Student: The target is a ribosomal protein eL8/eL30/eS12/Gadd45 domain-containing protein from Bacillota: MKLEELKNLNKVIGTKQTARALKEEKLQYVIIAKDADERVVKNTQEIANEKNVEVVYVESMQQLGSACGIQVKAATVGILK

The starting binder is a nanobody: EVQLLESGGGEVQPGGSLRLSCAASGFTVSSVIMSWYRQAPGKQREWVSTIFRKGPTNYAESVKGRFTISRDNAKNTLYLQMSSLRAEDTAVYYCAKPYGKYVPFPDSEFSWGQGTLVTVKP

Where do they meet?

Tutor: The site includes the target's N-terminal residues, Gln28 and Tyr29 on one strand, and the stretch from Asn52 to Glu59. The binder's framework meets the N-terminus, CDR2 lies over target Tyr29 and Glu54, and CDR3 reaches target Val56 to Val58. Each chain is numbered sequentially. All structures and changes in binding here come from computation, not experiment.

Student: We compare each mutant with the parent sequence, the best so far. What do Ile33→Leu and Lys54→Glu do together?

Tutor: They give a large predicted loss. In the parent, Ile33 in CDR1 touches target Val56, and Lys54 in CDR2 lies along target Asn52, Val53 and Glu54. The mutant cannot be placed reliably. Its glutamate may repel target Glu54, but either mutation could be responsible.

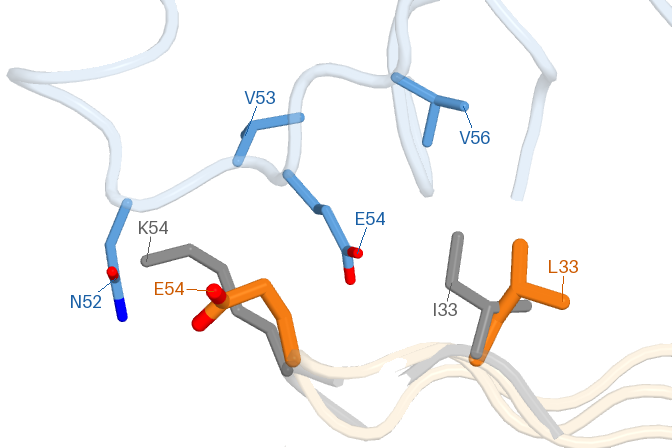
Lys54→Glu and Ile33→Leu on the parent's pose, with old side chains gray, new ones orange, and target Asn52, Val53, Glu54 and Val56 blue. In every panel, a dashed line is a polar contact in that particular model; the text follows the consensus of the predictions, so the two can differ.

Student: And Asn58→Tyr in CDR2?

Tutor: Computed binding goes down sharply. The asparagine hydrogen-bonds to target Gln28 and Tyr29. A bulky ring probably cannot reproduce those bonds, though the mutant's pose is too uncertain to tell.

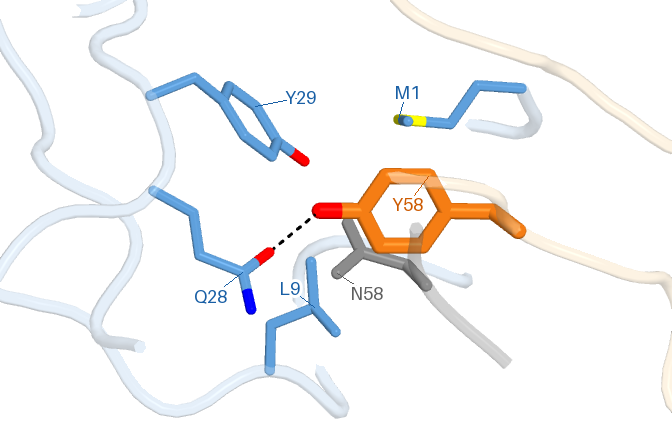
Asn58→Tyr beside target Leu9, Gln28 and Tyr29.

Student: What about Thr57→Gln next door?

Tutor: Computed binding is essentially unchanged, so the parent stays. Both side chains only graze target Gln28. Elsewhere, binder Arg53 loses a hydrogen bond to target Val55, and binder Asp107 its salt bridge to target Lys2, without evident cost.

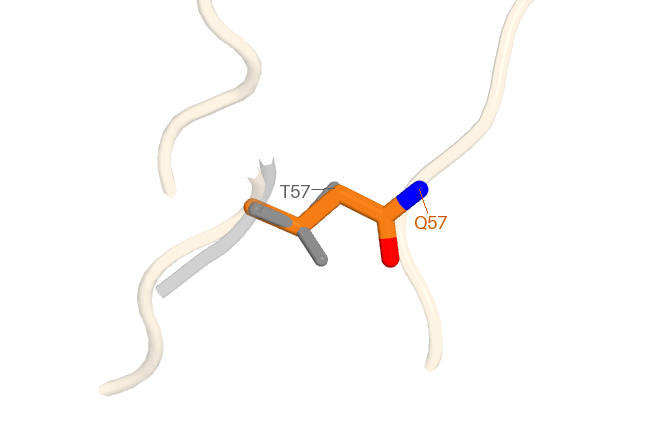
Thr57→Gln, with no target residue near enough to draw.

Student: How do Thr50→Tyr and Lys101→Tyr fare?

Tutor: The predicted loss is large. Thr50 in CDR2 brushes target Met1, while Lys101 in CDR3 has no consistent partner. A ring at 50 might crowd Met1, but with paired mutations and no dependable pose, that is a guess.

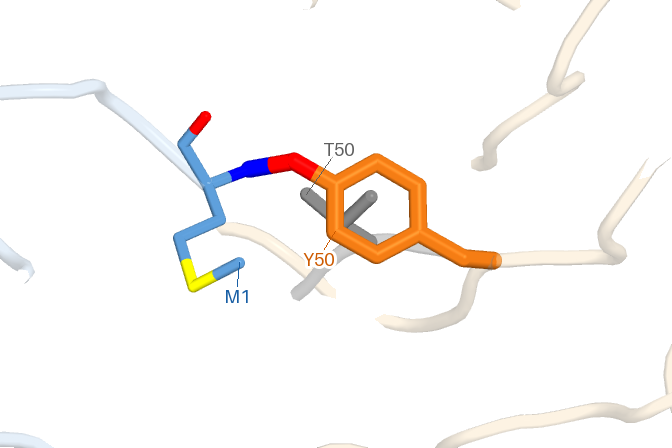
Thr50→Tyr beside target Met1.

Student: What happens with Phe52→Arg in CDR2?

Tutor: Computed binding drops steeply. The phenyl ring rests against target Tyr29, Glu54 and Val56, and the mutant has no trustworthy pose. Arginine could in principle pair with the glutamate, but this patch seems to prefer a nonpolar ring.

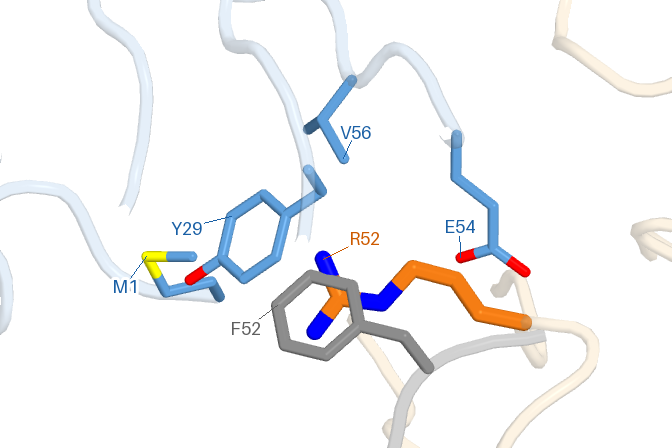
Phe52→Arg among target Met1, Tyr29, Glu54 and Val56.

Student: And Ile33→Met with Lys54→His?

Tutor: Another large predicted loss. The pair replaces the branched side chain against target Val56 and the lysine that hydrogen-bonds to target Asn52. Without a reliable model of the complex, the contacts cannot say which matters.

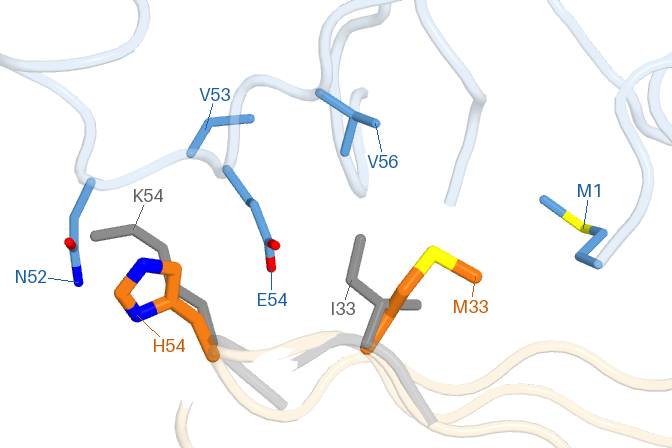
Lys54→His and Ile33→Met on the parent's pose, near target Asn52, Glu54 and Val56.

Student: What does Val103→Leu in CDR3 do?

Tutor: It gives a predicted gain and becomes the parent sequence. Valine touches target Val56, whereas leucine also reaches target Val58, so the extra carbon plausibly covers more of this hydrophobic surface. Binder Phe52 and Asn58 add contacts with target Met1 and Leu9, respectively, although Asp107 lets go of target Lys2.

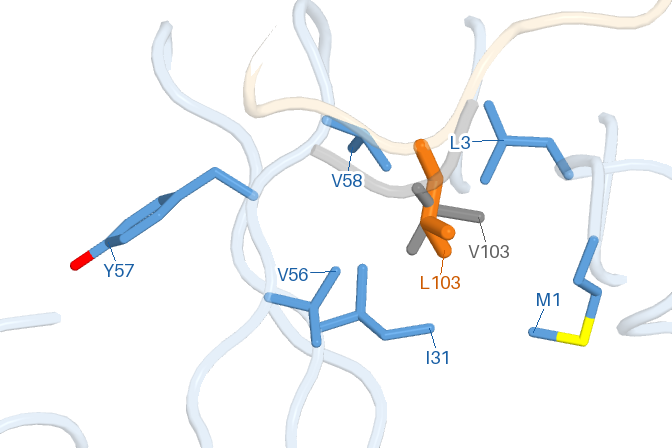
Val103→Leu beside target Leu3, Val56, Tyr57 and Val58.

Student: How about Lys101→Asn with Phe105→Thr, both in CDR3?

Tutor: Computed binding goes up, and both are carried forward. Position 101 skims target Tyr57 either way, and threonine gives up the ring's packing against target Leu3. Meanwhile, binder Pro106 meets target Glu4, and the backbone of Ser108 bonds to target Lys2. Perhaps the loop settles better, but neither mutation can be credited alone.

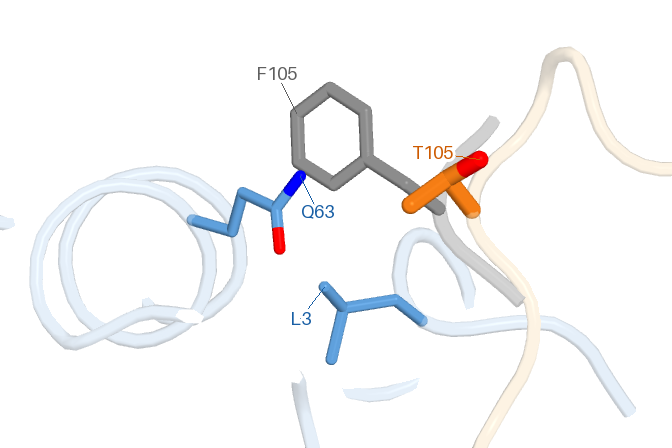
Phe105→Thr near target Leu3 and Gln63.

Student: And Phe52→Leu with Tyr102→Lys?

Tutor: That pair brings a large predicted loss. Leucine keeps most of the ring's partners but loses target Met1. Tyr102, in CDR3, lies against target Lys34, Tyr57, Val58 and Glu59. Lysine forms a salt bridge with Glu59 but gives up the rest of that packing and brings its positive charge near Lys34. Both mutations may contribute.

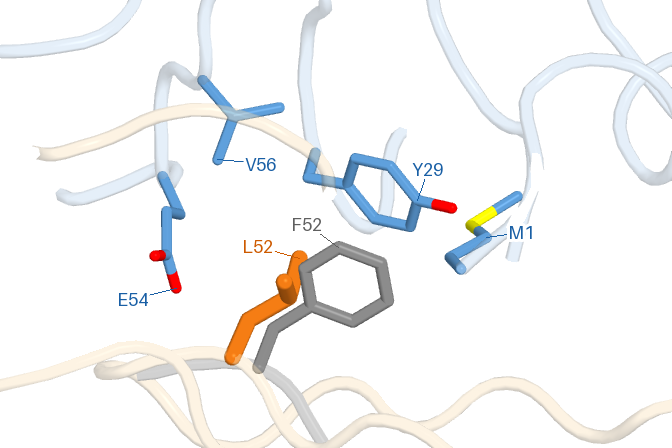
Phe52→Leu among target Met1, Tyr29, Glu54 and Val56.

Student: What about Thr57→Tyr?

Tutor: Computed binding goes down. Tyrosine, like threonine, makes only glancing contact with target Gln28, so the contacts leave this unexplained.

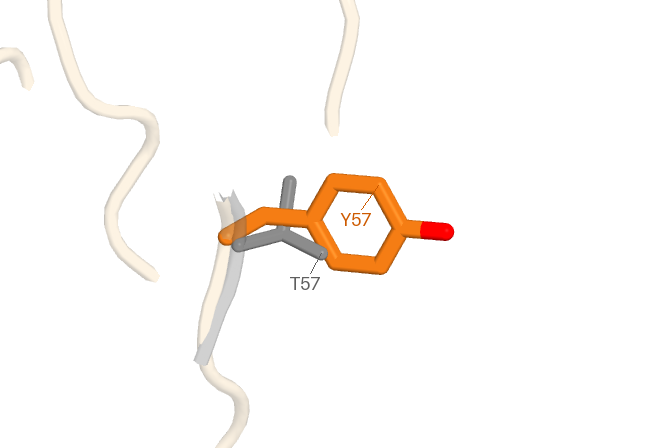
Thr57→Tyr, with no target residue within drawing range.

Student: How do Phe52→Met and Tyr102→Ile fare?

Tutor: They show a large predicted loss. Position 52 again loses target Met1, and isoleucine at 102 keeps only target Tyr57. Binder Ser35 also loses its bond to the target Met1 backbone. Staying hydrophobic is apparently not enough at one or both positions.

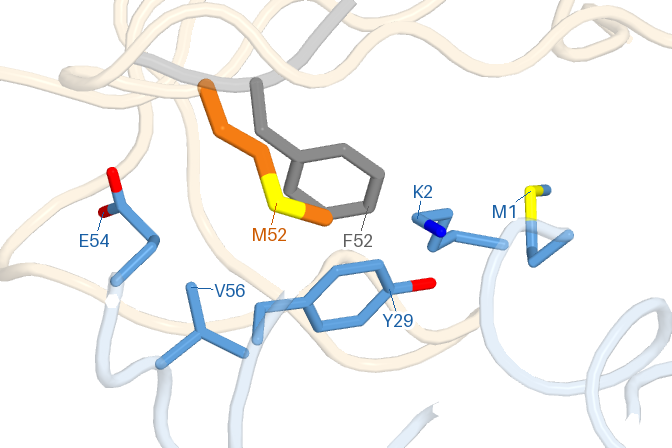
Phe52→Met near target Met1, Tyr29, Glu54 and Val56.

Student: And Arg53→Leu in CDR2 with Phe110→Trp in CDR3?

Tutor: Computed binding falls far below the parent's. Arginine packs against target Glu54, forms a salt bridge with it and hydrogen-bonds to the target Val55 backbone. Leucine retains only the position's backbone bond to Glu54. Either ring at 110 touches target Lys2, but binder Pro106 and Ser108 lose their backbone bonds to that lysine, so the cost could lie in either loop.

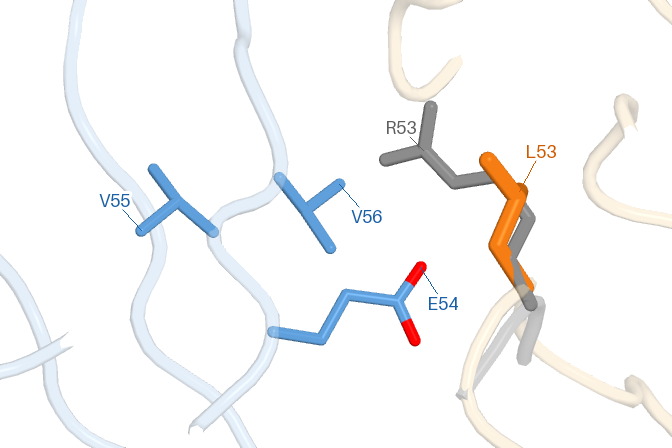
Arg53→Leu beside target Glu54, Val55 and Val56.

Student: What does Pro104→Ser in CDR3 do?

Tutor: It gives a predicted loss. Proline sits against target Lys2 and shares a backbone hydrogen bond with target Leu3. Serine keeps neither here. Proline's rigidity may help position the backbone in this version of the loop.

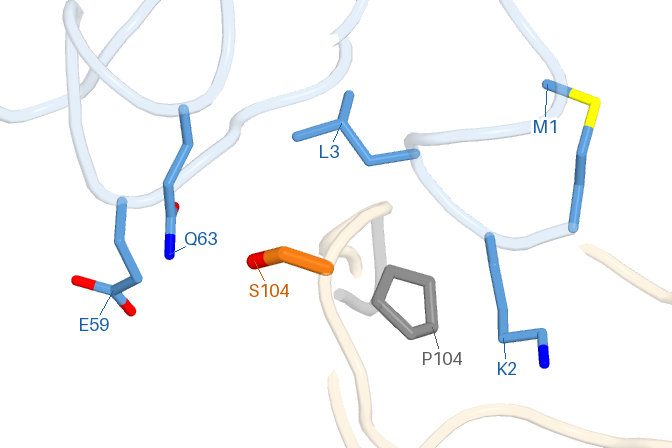
Pro104→Ser near target Lys2, Leu3, Glu59 and Gln63.

Student: And Pro106→Ser in the same loop?

Tutor: Computed binding goes up, making this the parent sequence. The proline's backbone bond to target Lys2 and its contact with target Glu4 disappear, and serine hardly reaches the target. However, framework Tyr37 gains a bond to the target Lys2 backbone, Asn58 bonds to target Gln28, and Thr105 settles against target Leu3. The benefit therefore looks indirect.

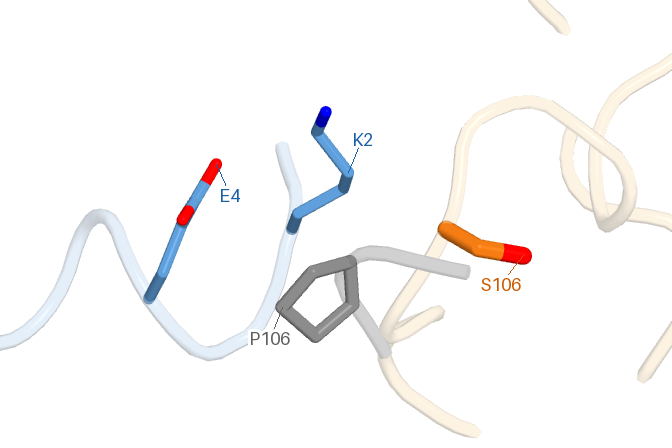
Pro106→Ser beside target Lys2 and Glu4.

Student: What about Tyr102→Thr together with Pro104→Ser?

Tutor: Computed binding holds about level, and the parent stays. Threonine still touches target Lys34 and Tyr57, trading Glu59 for Val58, so a ring at 102 seems dispensable. Ser104 now keeps the backbone bond to target Leu3, suggesting that the bond matters more than proline itself.

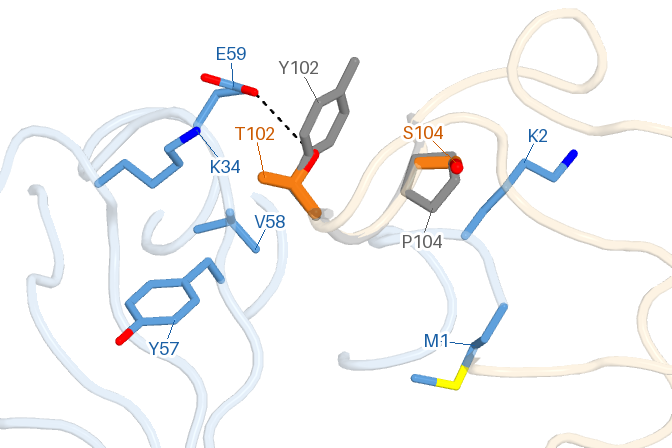
Tyr102→Thr and Pro104→Ser near target Lys2, Lys34, Tyr57, Val58 and Glu59.

Student: How does Arg53→Lys fare?

Tutor: There is little predicted change, and arginine is retained. Lysine keeps the backbone bond and packing with target Glu54, but lacks the salt bridge and the bond to target Val55. A long, positive side chain may be enough.

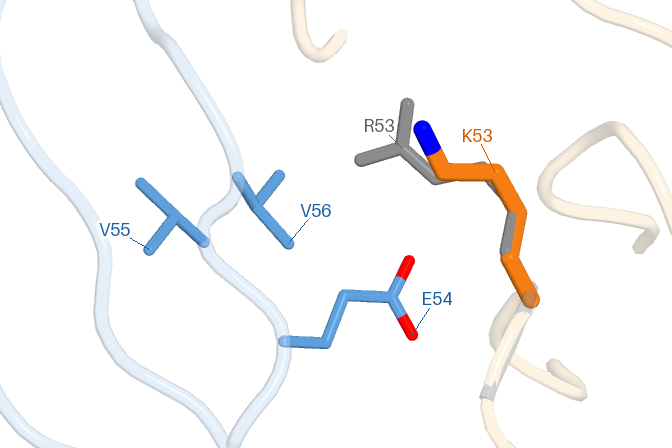
Arg53→Lys beside target Glu54, Val55 and Val56.

Student: What does Asn58→Tyr do in this parent?

Tutor: Again, the predicted loss is large. The ring touches target Leu9, Gln28, Tyr29 and Ile79, but the amide's hydrogen bonds to Gln28 and Tyr29 are gone, as is binder Thr50's bond to target Met1. Broader packing apparently cannot replace those polar contacts.

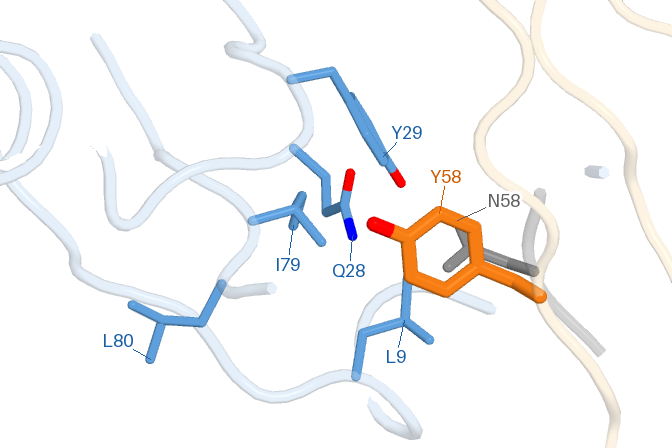
Asn58→Tyr among target Leu9, Gln28, Tyr29 and Ile79.

Student: And Phe52→His with Pro98→Ser?

Tutor: Computed binding goes down. Histidine touches and hydrogen-bonds to target Tyr29 but loses target Met1, Glu54 and Val56. Position 98 in CDR3 has no lasting contact either way. Reduced packing is a plausible cause, though serine could also alter the loop.

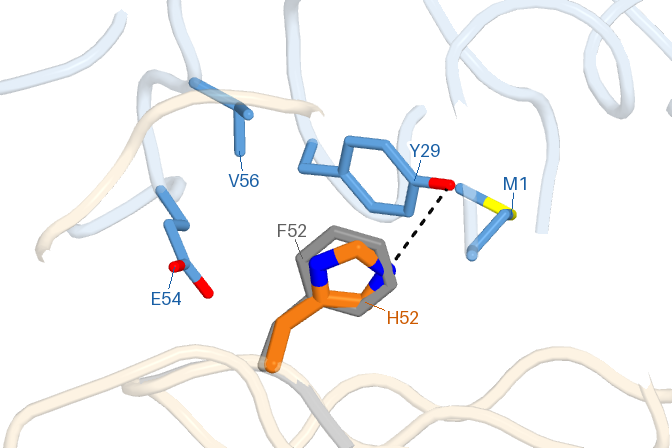
Phe52→His among target Met1, Tyr29, Glu54 and Val56.

Student: What about Lys54→Gln with Thr105→Asn?

Tutor: Predicted binding is about the same, so neither is kept. Glutamine holds on to target Glu54 but loses target Asn52 and Val53. Asn105 trades packing against target Leu3 for a hydrogen bond to target Gln63. The effects could be small or could cancel.

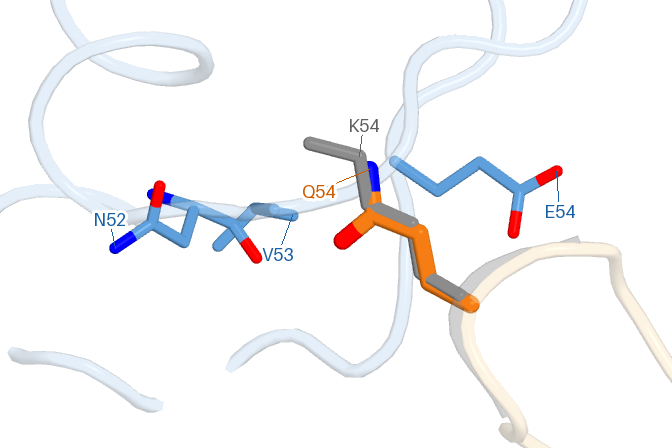
Lys54→Gln beside target Asn52, Val53 and Glu54.

Student: Which design is best overall?

Tutor: The one carrying Lys101→Asn, Val103→Leu, Phe105→Thr and Pro106→Ser, all in CDR3. It shows a large predicted gain over the start, with a confidently modelled interface. Its sequence is: EVQLLESGGGEVQPGGSLRLSCAASGFTVSSVIMSWYRQAPGKQREWVSTIFRKGPTNYAESVKGRFTISRDNAKNTLYLQMSSLRAEDTAVYYCAKPYGNYLPTSDSEFSWGQGTLVTVKP

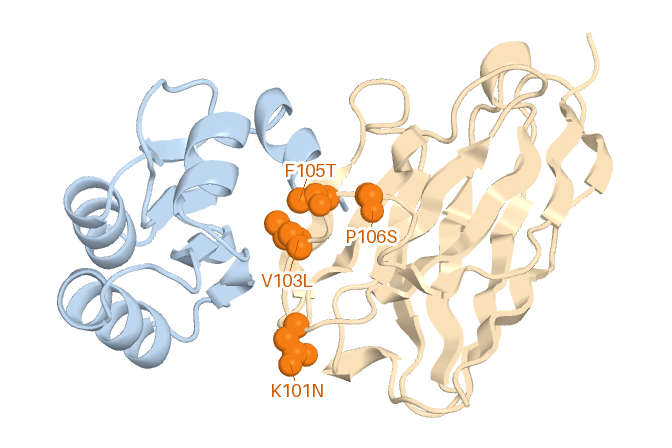
The final complex, with the target pale blue, the binder pale orange and side chains that differ from the start as orange spheres.

Student: So what does this target want from a binder?

Tutor: In CDR2, the predictions favor phenylalanine at 52 against target Met1, Tyr29 and Val56, a long positive side chain at 53 beside target Glu54, and asparagine at 58 bonding to target Gln28 and Tyr29. Binder Ser35, Tyr37, Trp47 and Thr50 hold the target's N-terminus.

In CDR3, they favor leucine at 103 across target Val56 and Val58, a backbone bond from 104 to target Leu3, and serine at 106. Threonine at 105 is favored in combination with asparagine at 101, while 102 can take tyrosine or, alongside Ser104, threonine.

They argue against arginine at 52 and tyrosine at 57 or 58. Paired mutations also suggest avoiding other replacements for Phe52, changes to Ile33, bulk at 50, and like charges beside target Glu54 or Lys34.